User: The target is an Spx/MgsR family RNA polymerase-binding regulatory protein from Aliikangiella.

Target sequence: MSNALQVYGIRNCDTVKKALKWLNENQLDTEFHDFKKESLPEAVVAEWFSQIDQKKLINRRGLTWRKLDDSQKALTEPSDLIPLIIENPTLVKRPVVFHQGVWSVGYDESDWQSRFL

Starting nanobody, numbered sequentially along its chain: QVQLQESGGGLVQAGGSLRLSCAASEHTSSIQLMGWFRQAPGKEREFVAAISLFGAITYYADSVKGRFTISRDNAKRTQYLQMSSLKPEDTAVYYCAAAESLKGPKREEGYQYWGQGTQVTVSS

Folding the sequences together gives this model.
Amino acid sequence: MSNALQVYGIRNCDTVKKALKWLNENQLDTEFHDFKKESLPEAVVAEWFSQIDQKKLINRRGLTWRKLDDSQKALTEPSDLIPLIIENPTLVKRPVVFHQGVWSVGYDESDWQSRFL
Amino acid sequence: QVQLQESGGGLVQAGGSLRLSCAASEHTSSIQLMGWFRQAPGKEREFVAAISLFGAITYYADSVKGRFTISRDNAKRTQYLQMSSLKPEDTAVYYCAAAESLKGPKREEGYQYWGQGTQVTVSS
């Protein structure tokens, strides 16, 4: 909420667990939002699309994507994709992180060292 | 209940600047959009600017683009409206507002919570 890193993901996801452990070990103040336990706010997902390339944001190689029908897979506009993500949050690559005005997706230890430390 | 408190209004000469602030109560987790509206005497309330929860998306009325800047300090749960190059036509009561969705960001019907208003007077 305050100056803390905002982290969106699923707590039981291995990549998110590694990311949270790394943040804690480096004494970075974080707020974690589990979007399997609480629904994603529309505004948050809209902000993601405003700053993150959807090719990086959406996991089009996973099981959740493969279960979508052809009309859902054909959607390209953020206004159509936002409700799809809210209904199928596992479409989002994890974690999604907010720090100092910037949203990013993914856990990359070397990148995080240069950006957050 | 969400409570909004505006500050920073006052009297300023044309061409001058003011910064309005709006603080939200600590219980704002449902808020997705914060905005400013204004109402001049004898006129209907009109949209000025709005900002999304973490500040990545902003909206402006055409009449204020390039002169006004909306921003947000998440640590303080406060939004700001920096007003520059003020004109007598900007004279109005300015209202802070908050919405629980991004639908209708420029329409007052999209906002569920409203402040009491702060007067801005721009003298020629």

Model: Every structure and binding effect discussed here is computed, and none is measured.

User: What would you expect Ile57Leu in the binder to do to the strength of binding?

Model: It is predicted to weaken it. Ile57, in CDR2, rests against Ala46, Glu47 and Ser50 on a target helix. Leucine keeps the first two but loses Ser50, although the binder's Leu102 picks up the target's Glu42. Moving the side chain's branch point may spoil the fit, and Ile57 stays.

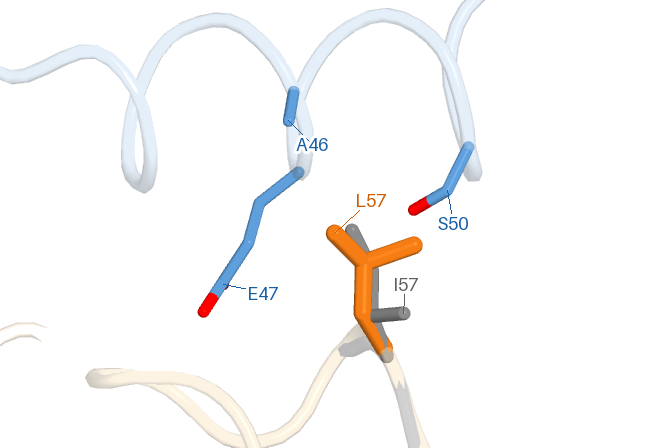
Ile57Leu beside the target's Ala46, Glu47 and Ser50, with the old side chain gray, the new one orange and target residues blue. These views use one predicted model apiece and draw its polar contacts as dashes; the discussion ignores those that don't recur across predictions.

User: Should Ser52Asn/Phe54Pro go into the affinity-maturation round?

Model: No, the predictions have it badly undermining binding, with no reliable docking position. In the parent sequence, CDR2's Ser52 hydrogen-bonds to the target's Glu47. Phe54 bonds to Glu47 through its backbone while packing against the target's Gln6, Val44, Phe98 and Trp103. Proline has neither an aromatic ring nor a backbone NH, and asparagine is bulkier than serine, so either change could be responsible.

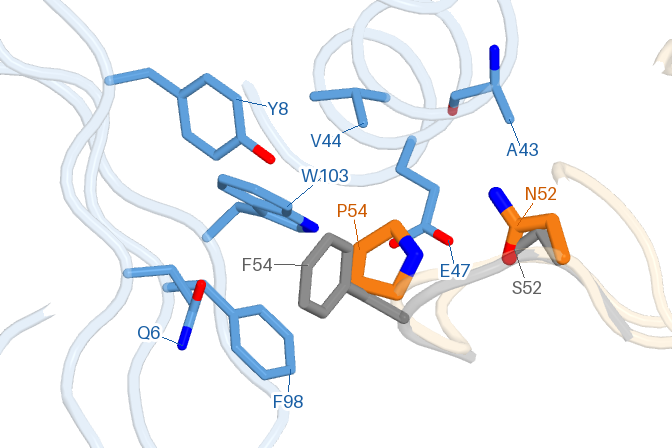
Ser52Asn/Phe54Pro overlaid on the parent's pose, with target residues including Val44, Glu47, Phe98 and Trp103.

User: Where does the Ala56Val mutant stand relative to the parent sequence in binding the target?

Model: Ahead of it in predicted binding, so it becomes the parent sequence. Ala56 in CDR2 touches the target's Glu47 and Gln51. Valine keeps both and adds a backbone hydrogen bond to Glu47, while the binder's Gln32 gains contact with the target's Glu42. The extra methyl groups plausibly fill space against the helix and steady the loop.

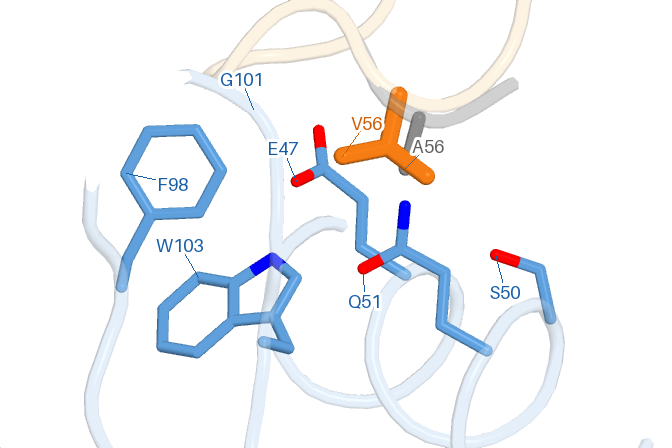
Ala56Val among the target's Glu47, Ser50, Gln51, Phe98 and Trp103.

User: What does Ile57Met do to the binder's affinity?

Model: It lowers the predicted affinity, so the change is dropped. In the current parent sequence, Ile57 touches only the target's Ala46 and Glu47, and methionine reaches Ser50 as well. That added contact does not explain a loss, though a more flexible side chain may cost more to hold in place.

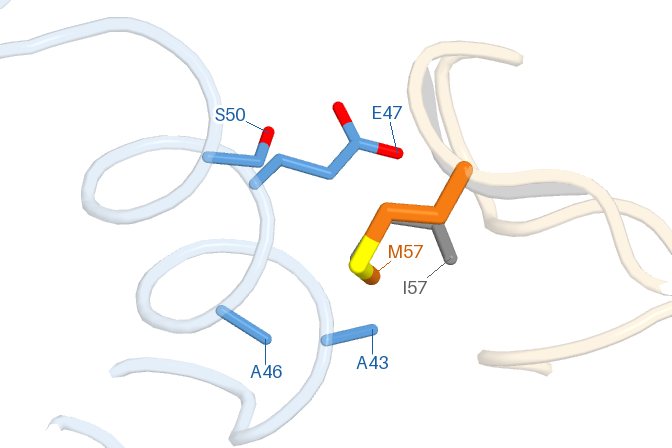
Ile57Met next to the target's Ala43, Ala46, Glu47 and Ser50.

User: How would you expect Ile57Ser to affect binding?

Model: It is predicted to weaken it sharply, and the mutant finds no dependable pose. Serine is small and polar, so it probably cannot replace isoleucine's hydrocarbon cover over the target's Ala46 and the stem of Glu47. Ile57 remains.

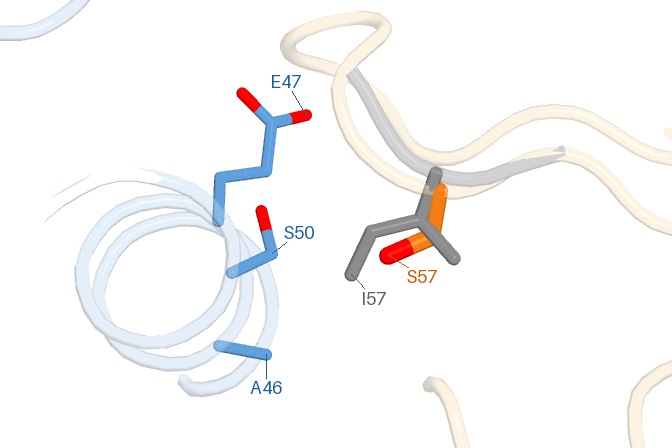
Ile57Ser superimposed on the parent's pose, near the target's Ala46, Glu47 and Ser50.

User: Should Gln32Ile be carried forward?

Model: No, it is expected to damage binding severely. Gln32, in CDR1, lies against the target's Pro41, Glu42 and Ala43 and hydrogen-bonds to the backbone of the last two, at the start of the helix. Isoleucine's side chain cannot make such bonds and touches only Ala43. The binder's Leu53 also loses its backbone bond to the target's Glu47. New contacts, a backbone bond from framework Ala75 to the target's Met1 and packing of Leu102 on the target's Glu42, apparently fail to compensate.

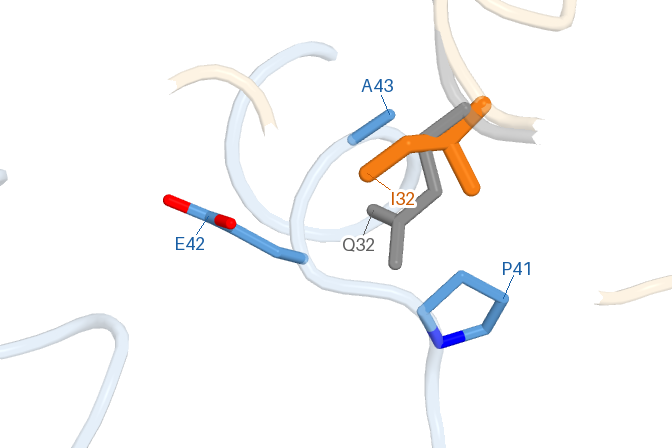
Gln32Ile with the target's Pro41, Glu42 and Ala43.

User: How does the Val56Thr mutant compare with the parent sequence?

Model: It falls far behind in the predictions, with no trustworthy bound arrangement, so Val56 stays. Threonine has nearly valine's shape but trades a methyl for a hydroxyl. The spot against the target's Glu47 and Gln51 may therefore need a nonpolar group, perhaps because a hydroxyl there sheds water without finding a good partner.

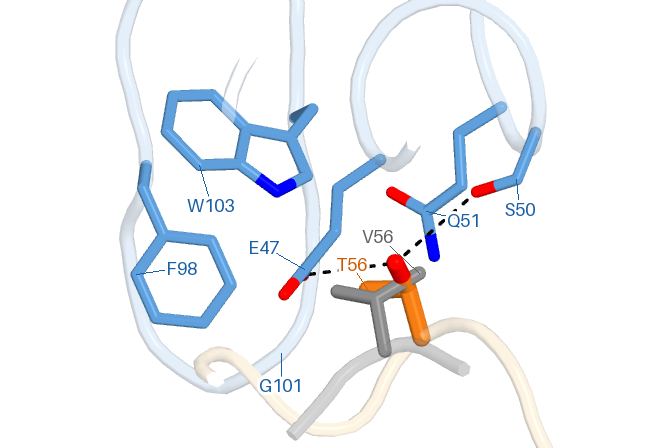
Val56Thr surrounded by the target's Glu47, Ser50, Gln51, Phe98 and Trp103.

User: What does Gly55His do to affinity for the target?

Model: Computed affinity drops steeply, and the model cannot place this mutant with confidence. Gly55 belongs to a run of CDR2 residues whose backbone hydrogen-bonds to the target's Glu47. Glycine allows tight turns that other residues resist, so histidine may distort or crowd the loop. Glycine is kept.

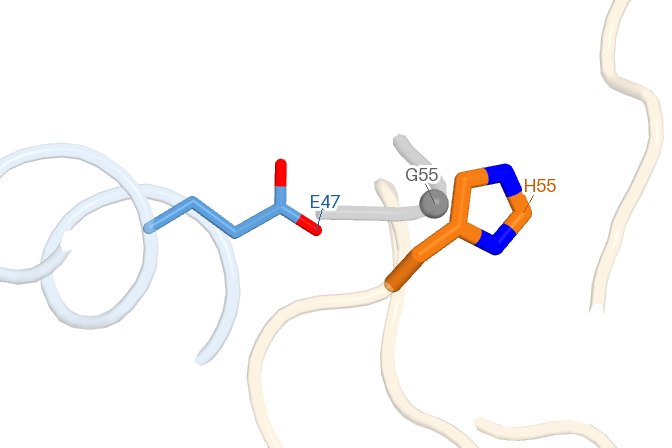
Gly55His beside the target's Glu47.

User: What effect would you expect from Ile57Phe?

Model: Weaker predicted binding, so the parent sequence is unchanged. The ring adds the target's Ser50 to isoleucine's contacts with Ala46 and Glu47. However, the binder's Ser52 stops packing against Glu47, and Leu53 loses its backbone bond to it. The bulk seems to gain a peripheral contact by disturbing central ones.

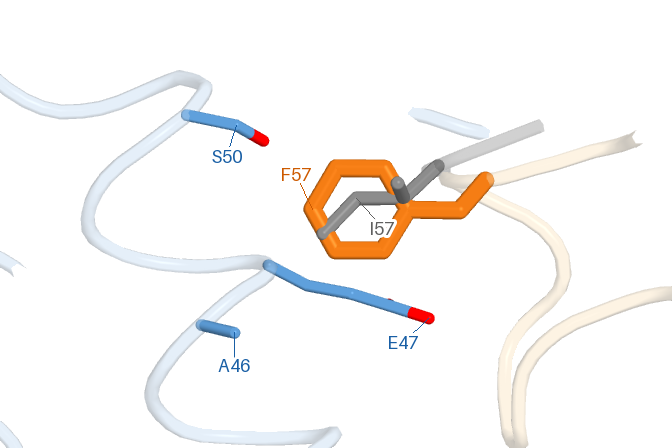
Ile57Phe against the target's Ala46, Glu47 and Ser50.

User: Does Leu102Phe belong in the maturation round?

Model: Yes, it is predicted to boost binding and joins the parent sequence. Leu102, in CDR3, touches only the target's Ala43, whereas phenylalanine spans Glu42, Ala43 and Ala46. The small alanines probably leave a shallow surface that suits a broad ring. Elsewhere, the binder's Ile57 regains the target's Ser50, and Gln32 stops packing on the target's Glu42.

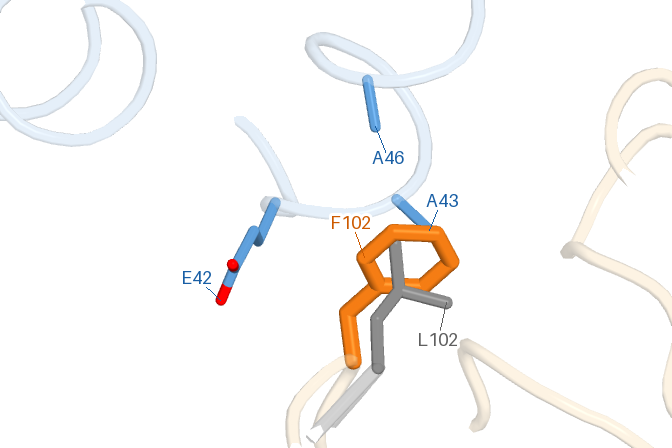
Leu102Phe with the target's Glu42, Ala43 and Ala46.

User: Where does the Leu53Gln/Ile57Leu mutant stand against the parent sequence?

Model: Ahead, by prediction, and both changes carry forward. In CDR2, Leu53 has been touching the target's Met1, while Gln53 instead makes a backbone hydrogen bond to the target's Glu47. Leu57 keeps the target's Ala46 and Glu47 but gives up Ser50. Because Ile57Leu alone is unfavorable in the starting design, Gln53 is a tempting explanation. But the background now differs and Leu53Gln is not tested alone, so the gain belongs to the pair.

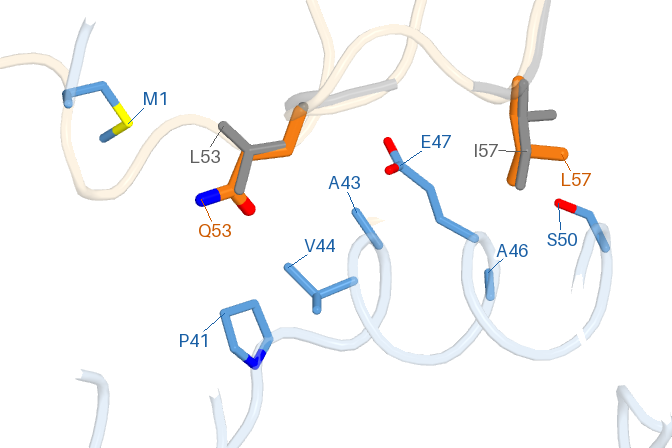
Leu53Gln/Ile57Leu with target residues including Met1, Ala46, Glu47 and Ser50.

User: What does Gln53Lys do to the binder's affinity?

Model: It lowers predicted affinity greatly, and Gln53 stays. A positive charge near the target's Glu47 might look attractive, but lysine only grazes Ala43, Val44 and Glu47 and loses the backbone bond that Gln53 makes. The binder's Val56 regains a backbone bond to Glu47, which suggests the loop shifts without recovering what it loses.

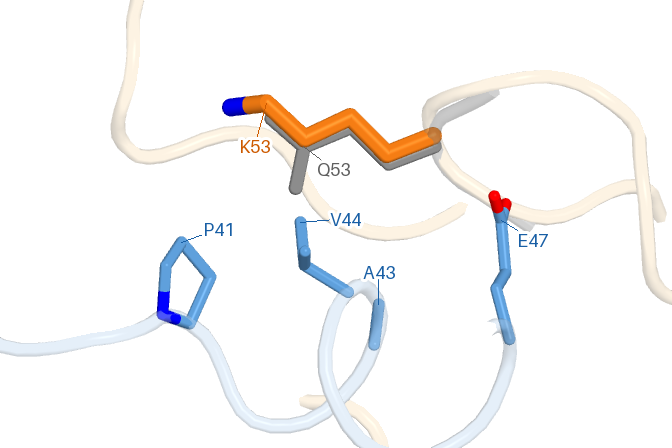
Gln53Lys near the target's Pro41, Ala43, Val44 and Glu47.

User: What would you expect the reversion Phe102Leu to do to binding?

Model: It is predicted to weaken it a great deal. Leucine still touches the target's Glu42 and Ala43 but falls short of Ala46. Phenylalanine thus beats leucine in two backgrounds, supporting the idea that its wider coverage of the helix matters. Phe102 is retained.

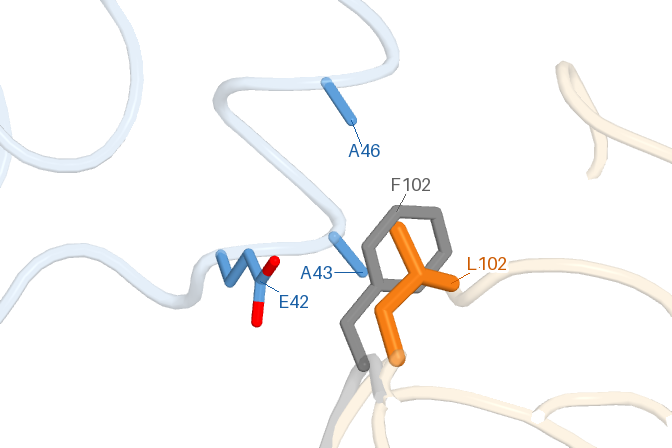
Phe102Leu alongside the target's Glu42, Ala43 and Ala46.

User: Should Gly55Leu go forward?

Model: No, modelled binding suffers heavily. Glycine's backbone bond to the target's Glu47 disappears, and leucine scarcely reaches that residue. The binder's Gln53 loses its own bond to Glu47 too, although Val56 gains one. As with histidine, adding a side chain seems to upset the shape of the turn.

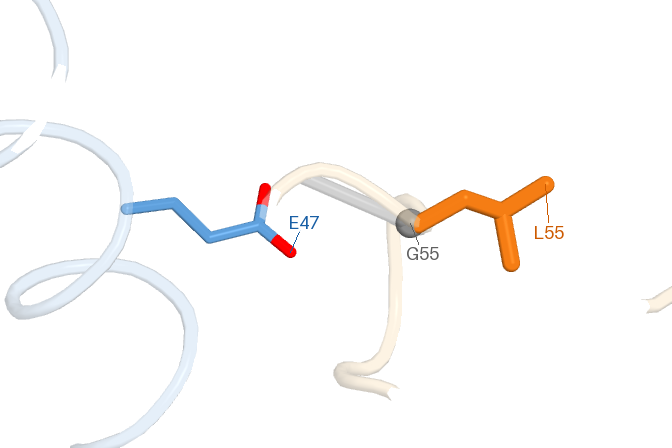
Gly55Leu next to the target's Glu47.

User: How does the Phe54Trp/Val56Leu mutant compare with the parent sequence?

Model: It is far behind in predicted binding, lacks a credible pose and is set aside. Phe54 nestles among the target's Met1, Gln6, Val44, Phe98 and Trp103, and Val56 sits against the target's Glu47 and Gln51. Both replacements are larger and may overfill these spaces, but their effects cannot be separated.

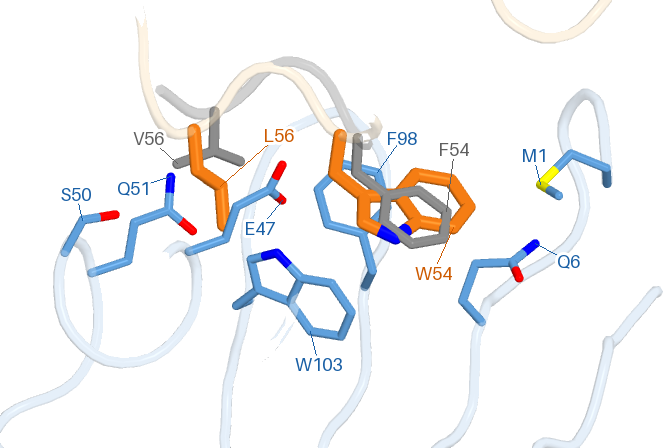
Phe54Trp/Val56Leu overlaid on the parent's pose, with target residues including Gln6, Glu47, Gln51, Phe98 and Trp103.

User: What does Ser52Lys/Phe102Arg do to affinity?

Model: It cuts the expected affinity drastically, leaving the binder's placement uncertain, so neither change is kept. The pair removes serine's hydrogen bond to the target's Glu47 and the ring covering the target's Glu42, Ala43 and Ala46. Long, positive side chains apparently cannot replace that close fit despite the nearby glutamates, though which change costs more is unknown.

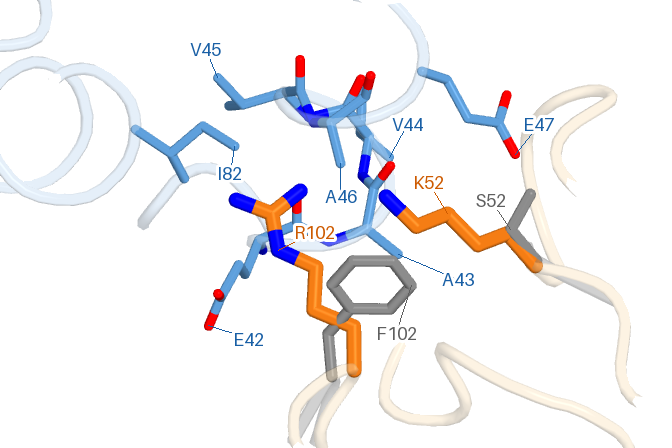
Ser52Lys/Phe102Arg superimposed on the parent's pose, with target residues including Glu42, Ala43, Ala46 and Glu47.

User: How would you expect Gly55Ile to affect the strength of binding?

Model: It is predicted to weaken it severely, with no convincing bound pose, so Gly55 stays. Isoleucine branches close to the backbone and is poorly suited to turns that favor glycine. Together with histidine and leucine, it suggests that a bulky side chain here disrupts the loop's hold on the target's Glu47.

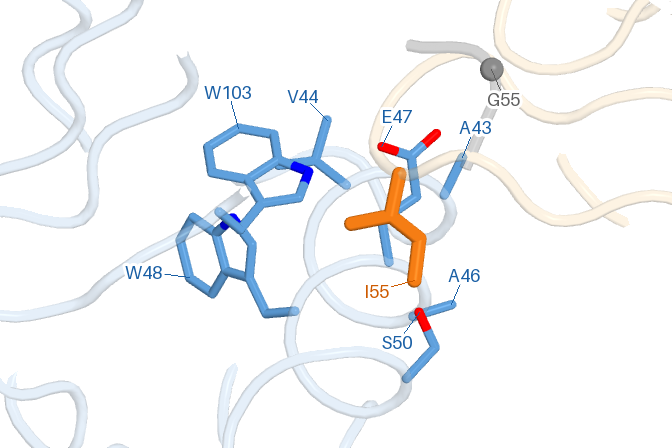
Gly55Ile overlaid on the parent's pose, with target residues including Val44, Glu47, Ser50 and Trp103.

User: Which design is best overall?

Model: It is the one carrying Leu53Gln/Ala56Val/Ile57Leu/Leu102Phe. Its predicted binding is far better than the starting nanobody's, and its interface is modelled with confidence.

Final sequence: QVQLQESGGGLVQAGGSLRLSCAASEHTSSIQLMGWFRQAPGKEREFVAAISQFGVLTYYADSVKGRFTISRDNAKRTQYLQMSSLKPEDTAVYYCAAAESFKGPKREEGYQYWGQGTQVTVSS

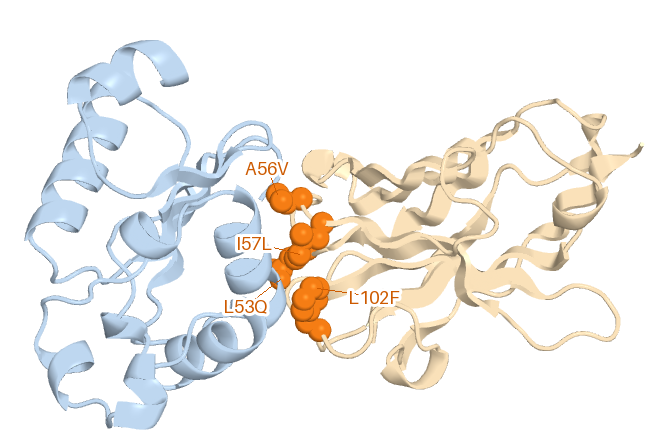
The whole final complex, with the target pale blue, the binder pale orange and side chains that differ from the start as orange spheres.

User: What does this target want from a binder?

Model: The predictions favor a CDR2 loop wrapped around the target's Glu47, with hydrogen bonds from Ser52 and the backbone of Gln53, Phe54 and Gly55. Glycine is preferred at binder position 55, and glutamine over lysine at 53. Phe54 supplies an aromatic ring for the target's largely hydrophobic patch around Val44, Phe98 and Trp103, although it and Ser52 are only ever changed alongside another residue.

Along the target helix, the predictions favor nonpolar side chains of matching size: valine at binder position 56, isoleucine or leucine at 57 depending on the background, and phenylalanine at 102 over the target's Glu42, Ala43 and Ala46. At the start of that helix, they favor a side chain that can hydrogen-bond to the target's backbone, as the binder's Gln32 does.

They argue against bulk at binder position 55, small polar residues at 56 or 57, methionine or phenylalanine at 57, and a purely hydrophobic residue at 32. They also discourage adding positive charge just because the target's glutamates are close, or reaching for an extra contact at the expense of the hydrogen bonds to Glu47.